Scientist: The target is the sulfurtransferase complex subunit TusB from a Gammaproteobacteria bacterium: MSTLHTISKSPAKGLLSSCAPLLKQGDALMLLEDGVYYSYQNELDDLLAKGFEVYCLSEDLLARGPADKNLAESKLLDYEGFVDLCCEHDKLVNWF

The starting binder is an antibody Fv: VH: DVQLQESGPGLVKPSQSLSLTCTVTGYSITIASYWNWIRQFPGNELEWMGYINYDGDTSYNPSLKSRISITRDTSKNQFFLQLNPVTTEDTATYYCARSLTPRSRFRYWGQGTLVTVSA VL: DIKMTQSPSLMSASPGEKVTMTCSASSSVKALYWYQQKPRSSPKPWIYLASFLLSGVPARFSGSGSGTSYSLTISSMEAEDAATYYCQQSTSLPATFGAGTKLEIK

What is the site like?

Colleague: It spans helices and strands. Its acidic residues, including Glu53, Asp78, Glu80, Asp84 and Glu88, lie among Tyr55, Cys87 and several leucines. I label binder residues HC or LC for heavy or light chain, numbered sequentially along each; unlabelled residues are the target's. All structures and outcomes here are computed, not measured.

Scientist: Does binding rise with leucine in place of HC Tyr108?

Colleague: No, predicted binding falls. This CDR-H3 tyrosine hydrogen-bonds to Glu80, which leucine's side chain cannot do, and the design has no reliable pose.

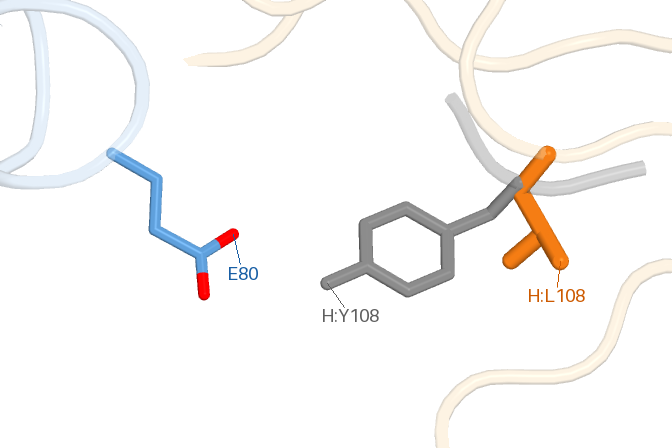
Leucine in place of HC Tyr108 near Glu80, with the old side chain gray, the new orange and target residues blue. These views use one predicted model apiece and draw its polar contacts as dashes; the description keeps to bonds found in a majority of the models.

Scientist: Does phenylalanine in place of HC Ile31 weaken or strengthen the association?

Colleague: It strengthens it in the model, and this design becomes the parent sequence, the basis for further changes. The CDR-H1 isoleucine only grazes Ser58 and Leu76. Phenylalanine lies against Ser58, Glu59, Leu62 and Asp78, and its backbone hydrogen-bonds to Ser58. The ring probably fills space that isoleucine leaves open. LC Lys30 also gains a salt bridge to Asp90.

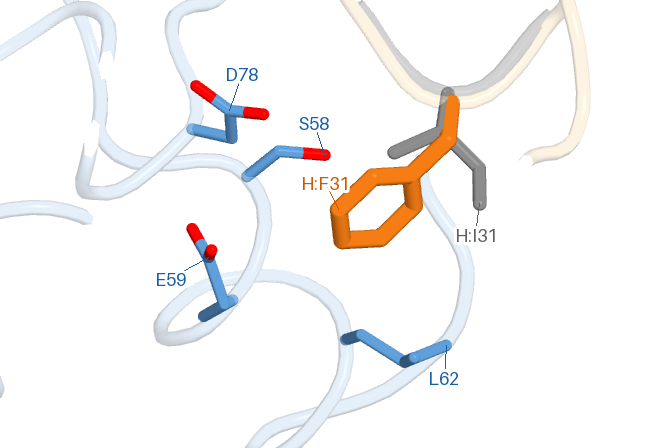
Phenylalanine in place of HC Ile31, with Ser58, Glu59, Leu62 and Asp78.

Scientist: How does valine in place of LC Tyr48 compare with the parent sequence?

Colleague: Its predicted affinity falls far short. This framework tyrosine rests against Cys87, whereas valine, probably too short to reach, makes no lasting target contact.

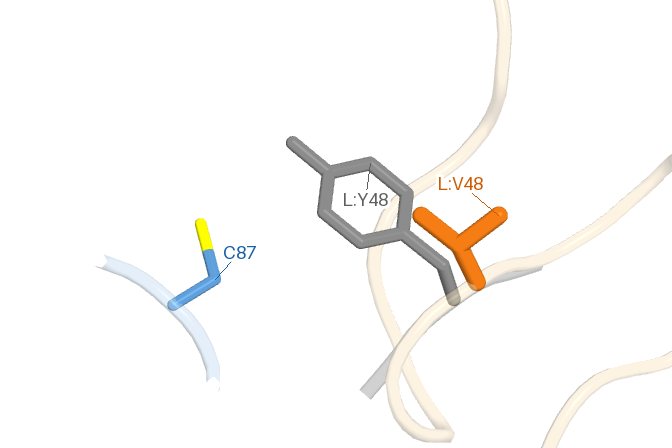
Valine in place of LC Tyr48, with Cys87.

Scientist: Does binding rise with methionine in place of HC Phe31?

Colleague: No, it is predicted to fall sharply. Methionine merely brushes Leu62, losing the ring's packing and the Ser58 hydrogen bond, while contacts elsewhere rearrange. A flexible hydrophobic chain seems a poor substitute for a flat ring.

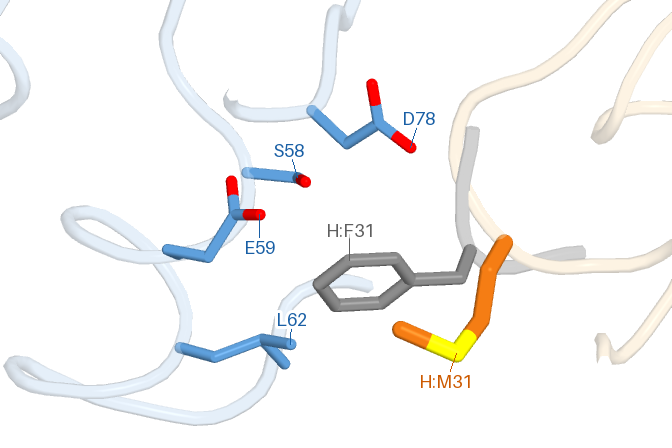
Methionine in place of HC Phe31, with Ser58, Glu59, Leu62 and Asp78.

Scientist: Does glycine in place of HC Phe31 weaken or strengthen binding?

Colleague: It greatly weakens predicted binding, and no dependable pose emerges. Glycine has no side chain to cover the patch around Leu62, which again suggests that the ring matters.

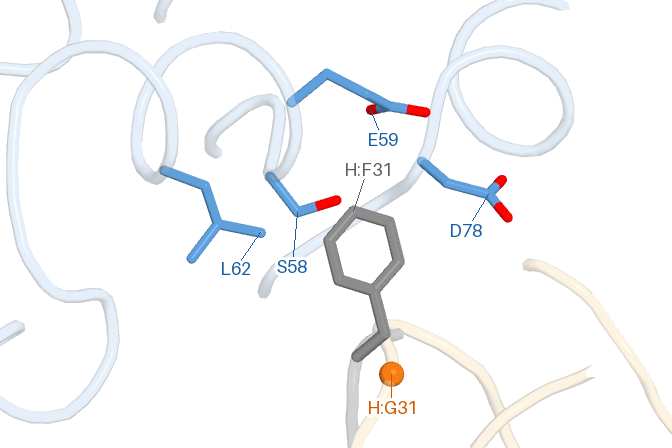
Glycine in place of HC Phe31, with Ser58, Glu59, Leu62 and Asp78.

Scientist: How does isoleucine in place of HC Tyr27 compare?

Colleague: It falls well below the parent sequence in computed affinity. The CDR-H1 tyrosine hydrogen-bonds to Asp78. Isoleucine lacks the hydroxyl, which may be why the binder cannot be placed with confidence.

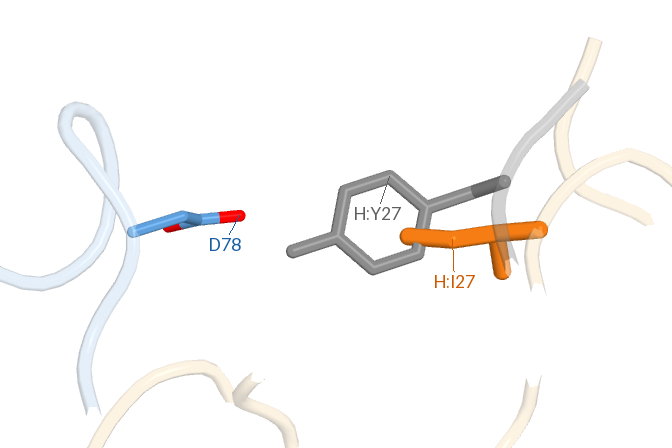
Isoleucine in place of HC Tyr27, with Asp78.

Scientist: Does binding rise with glutamate in place of HC Ser33?

Colleague: No, modelled binding drops steeply. This CDR-H1 serine lightly touches Asp78, so glutamate would plausibly bring two negative charges together, though there is no trustworthy pose to show it.

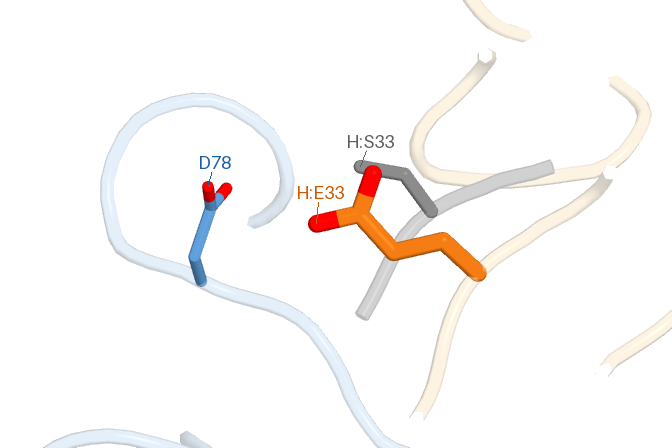
Glutamate in place of HC Ser33, with Asp78.

Scientist: Does lysine in place of LC Phe52 weaken or strengthen the association?

Colleague: It is predicted to strengthen it, and the change joins the parent sequence. The CDR-L2 phenylalanine has no stable contact, and lysine only skims Cys87. The salt bridges from HC Arg107 to Asp84 and LC Lys30 to Asp90 disappear, as does LC Tyr48's packing against Cys87. Positive charge may suit this acidic surface, but the contacts do not explain the gain.

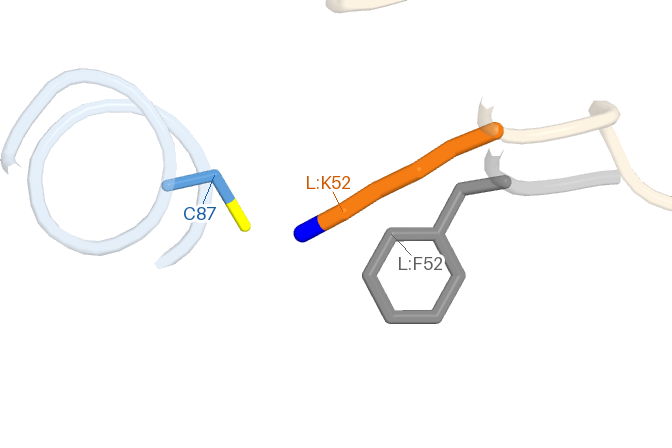
Lysine in place of LC Phe52, with Cys87.

Scientist: How does phenylalanine in place of HC Tyr108 compare with that parent sequence?

Colleague: It falls far short in predicted affinity. The Glu80 hydrogen bond goes, the ring holds no steady contact, and HC Pro102 loses its packing against Tyr55. Since only the hydroxyl is removed, that group appears important.

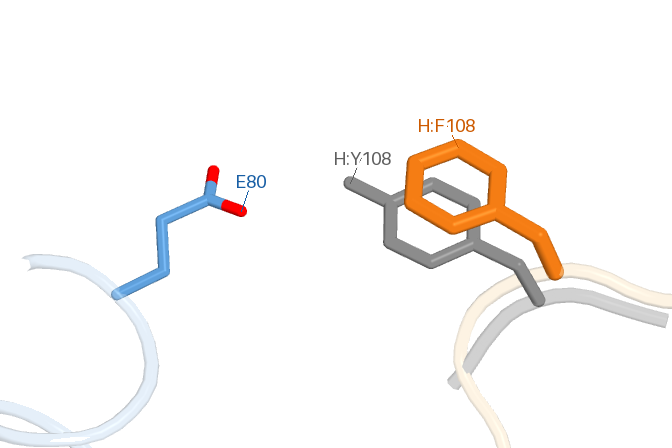
Phenylalanine in place of HC Tyr108, with Glu80.

Scientist: Does binding rise with arginine in place of HC Tyr108?

Colleague: No, a large fall is predicted, with no reliable pose. Arginine could in principle pair with Glu80, so the position seems to need tyrosine's particular shape as well as a hydrogen-bond donor.

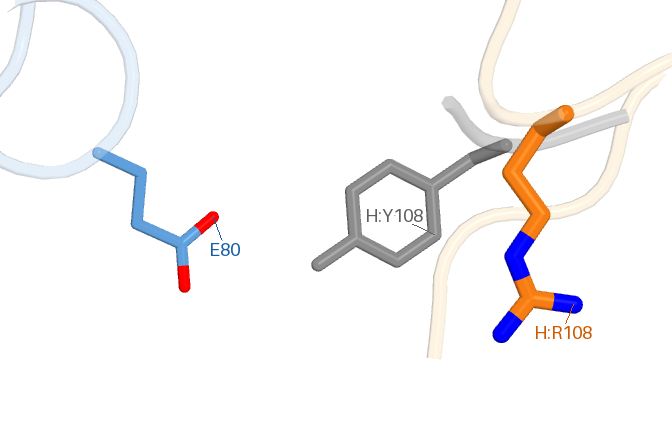
Arginine in place of HC Tyr108, with Glu80.

Scientist: Does isoleucine in place of LC Leu49 weaken or strengthen binding?

Colleague: It weakens it in the model. The CDR-L2 leucine sits against Cys87, and isoleucine against both Cys87 and Glu88, so the contacts leave the decline unexplained.

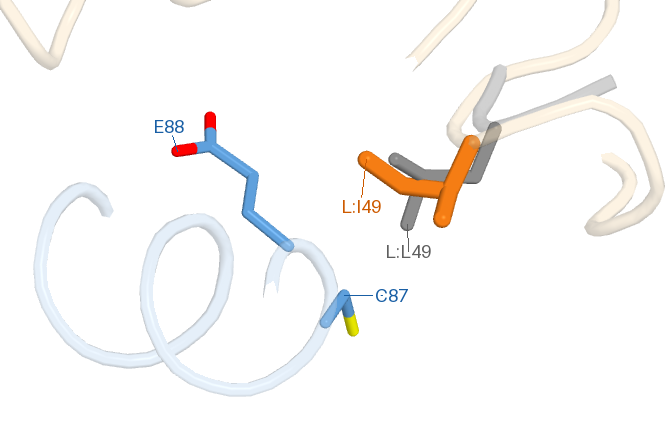
Isoleucine in place of LC Leu49, with Cys87 and Glu88.

Scientist: How does leucine in place of HC Arg105 compare?

Colleague: It outperforms the parent sequence in predicted affinity and is carried forward. The CDR-H3 arginine forms a salt bridge with Asp84, which leucine hardly touches. HC Arg107 now pairs with Asp84, while HC Arg98 loses its bridge to Glu80. Perhaps HC Arg105 is dispensable because a neighbour can take over its partner.

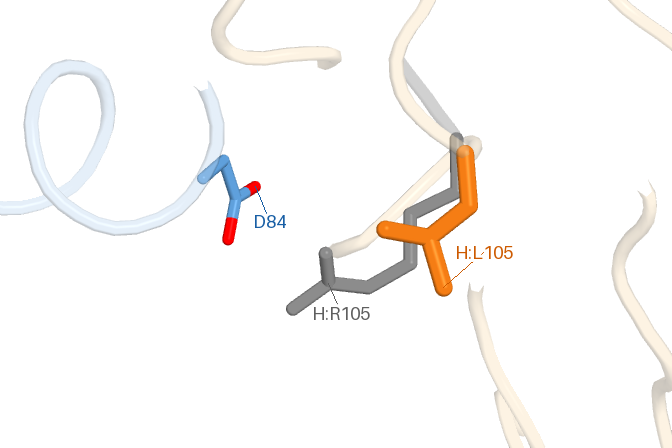
Leucine in place of HC Arg105, with Asp84.

Scientist: Does binding rise with arginine in place of LC Ala31?

Colleague: No, computed binding falls sharply. The CDR-L1 alanine has no persistent contact, while arginine bridges to Glu88. HC Tyr27 and HC Arg98 gain contacts too, but HC Thr101 loses packing against Asp84 and HC Arg103 its hydrogen bond to Tyr55. The new bridge may come at the cost of disturbing CDR-H3.

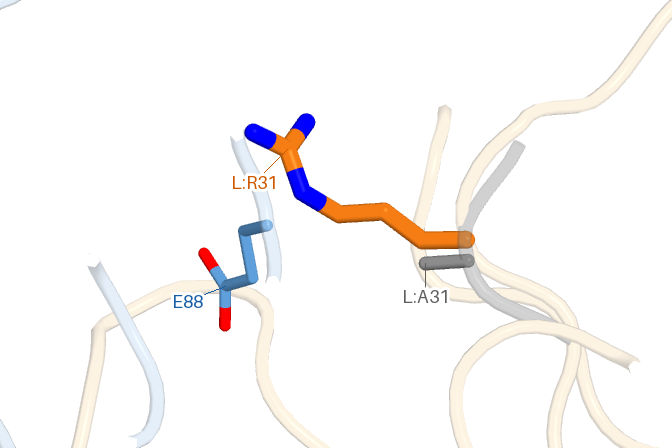
Arginine in place of LC Ala31, with Glu88.

Scientist: Does arginine in place of HC Tyr34 weaken or strengthen the association?

Colleague: It strengthens the modelled association and enters the parent sequence. The CDR-H1 tyrosine just grazes Lys75, arginine makes no consistent contact, and HC Thr101 loses packing against Glu88. No direct contact explains the gain, though longer-range attraction to the acidic site might contribute.

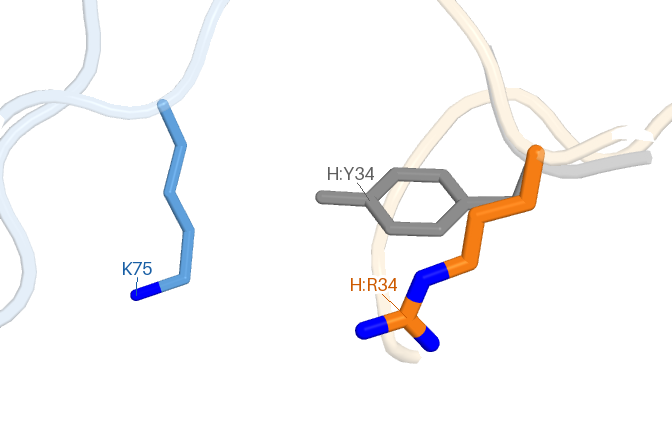
Arginine in place of HC Tyr34, with Lys75.

Scientist: How does asparagine in place of HC Ser104 compare?

Colleague: Its expected affinity is far below that of the parent sequence. This CDR-H3 serine brushes Asp84 and Glu88. Asparagine keeps neither contact, and HC Thr101 stops packing against Leu77. A larger side chain may alter how the loop sits.

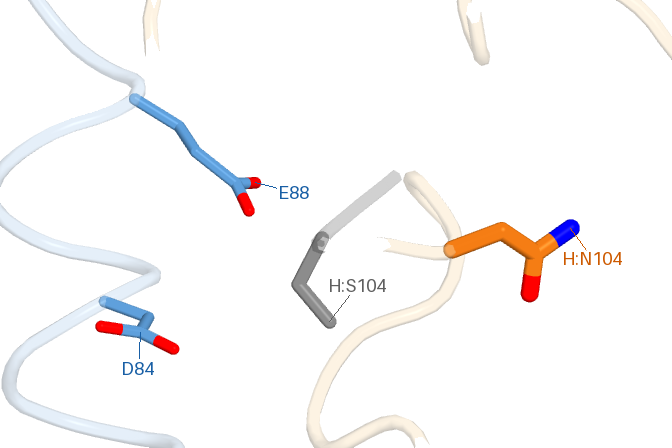
Asparagine in place of HC Ser104, with Asp84 and Glu88.

Scientist: Does binding rise with histidine in place of HC Pro102?

Colleague: No, it is predicted to drop greatly. Histidine keeps proline's packing against Tyr55 and adds a hydrogen bond to Glu88. Other contacts appear too, but neighbouring HC Arg103 loses its hydrogen bond to Tyr55. Proline's rigidity may help shape CDR-H3.

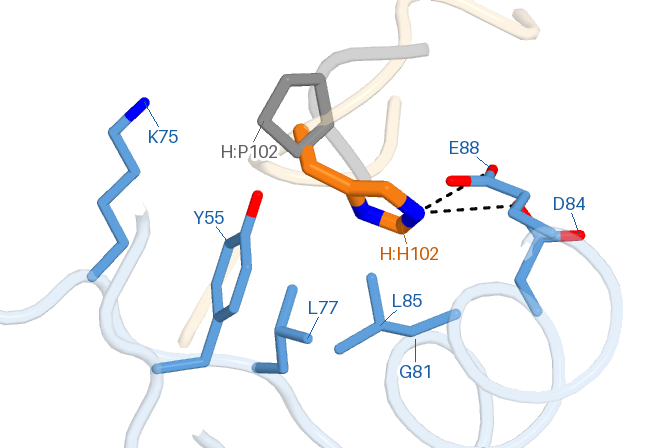
Histidine in place of HC Pro102, with target residues including Tyr55 and Glu88.

Scientist: Does arginine in place of HC Tyr54 weaken or strengthen binding?

Colleague: It weakens predicted binding by a wide margin. Both residues lie against Leu76 from CDR-H2, but only tyrosine hydrogen-bonds to its backbone. That bond probably helps anchor the loop to the target strand.

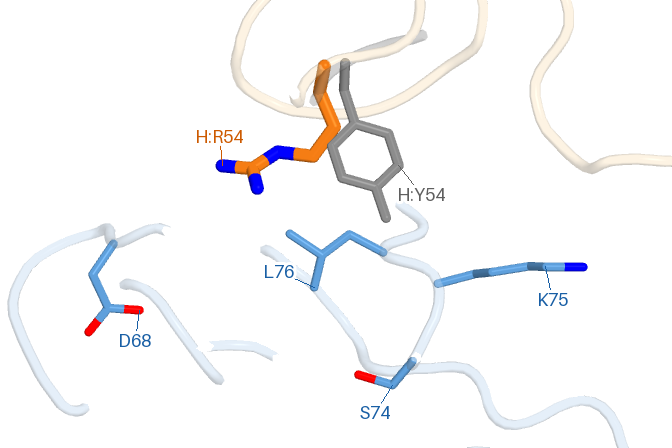
Arginine in place of HC Tyr54, with Asp68, Ser74, Lys75 and Leu76.

Scientist: How does leucine in place of HC Ser104 compare?

Colleague: It falls short of the parent sequence in predicted affinity. Leucine loses serine's light contacts with Asp84 and Glu88. HC Thr101 and HC Arg103 gain packing against Glu88, but HC Thr101 again loses Leu77. A polar and a nonpolar replacement share that loss, suggesting that size is the problem.

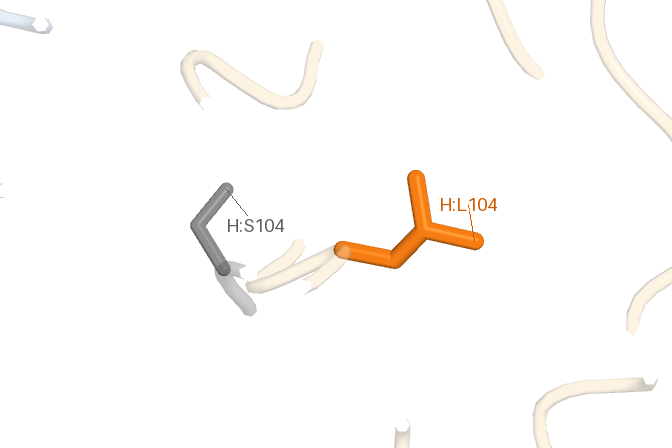
Leucine in place of HC Ser104, with the old binder laid onto the new pose.

Scientist: Which design is best overall?

Colleague: The one with phenylalanine in place of HC Ile31, arginine in place of HC Tyr34, leucine in place of HC Arg105 and lysine in place of LC Phe52. It is predicted to bind far better than the start, with a confidently modelled interface.

Its sequence is: VH: DVQLQESGPGLVKPSQSLSLTCTVTGYSITFASRWNWIRQFPGNELEWMGYINYDGDTSYNPSLKSRISITRDTSKNQFFLQLNPVTTEDTATYYCARSLTPRSLFRYWGQGTLVTVSA VL: DIKMTQSPSLMSASPGEKVTMTCSASSSVKALYWYQQKPRSSPKPWIYLASKLLSGVPARFSGSGSGTSYSLTISSMEAEDAATYYCQQSTSLPATFGAGTKLEIK

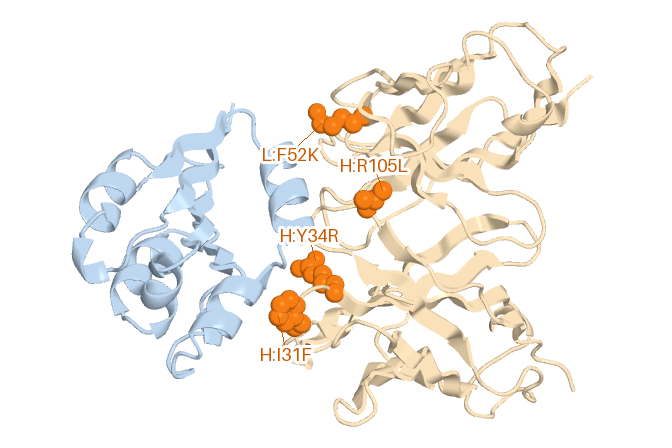
The final complex, with the target pale blue, the binder pale orange and the changed side chains as orange spheres.

Scientist: What does this target want from a binder?

Colleague: The predictions favor an aromatic ring at HC 31, against Ser58, Glu59, Leu62 and Asp78. They favor tyrosines at HC 27, HC 54 and HC 108, hydrogen-bonding to Asp78, the Leu76 backbone and Glu80 respectively. In CDR-H3, HC Leu100, HC Thr101 and HC Pro102 supply packing, while HC Arg98, HC Arg103 and HC Arg107 pair with the acidic residues. LC Tyr48 and LC Leu49 cover Cys87.

They also favor positive side chains at LC 52 and HC 34, where direct contact is minimal, and leucine over arginine at HC 105. They argue against replacing the anchoring tyrosines or the proline, enlarging HC Ser104, or putting an acid beside Asp78. An added contact is not enough by itself: arginine at LC 31, isoleucine at LC 49 and histidine at HC 102 all reach Glu88, yet each lowers predicted binding.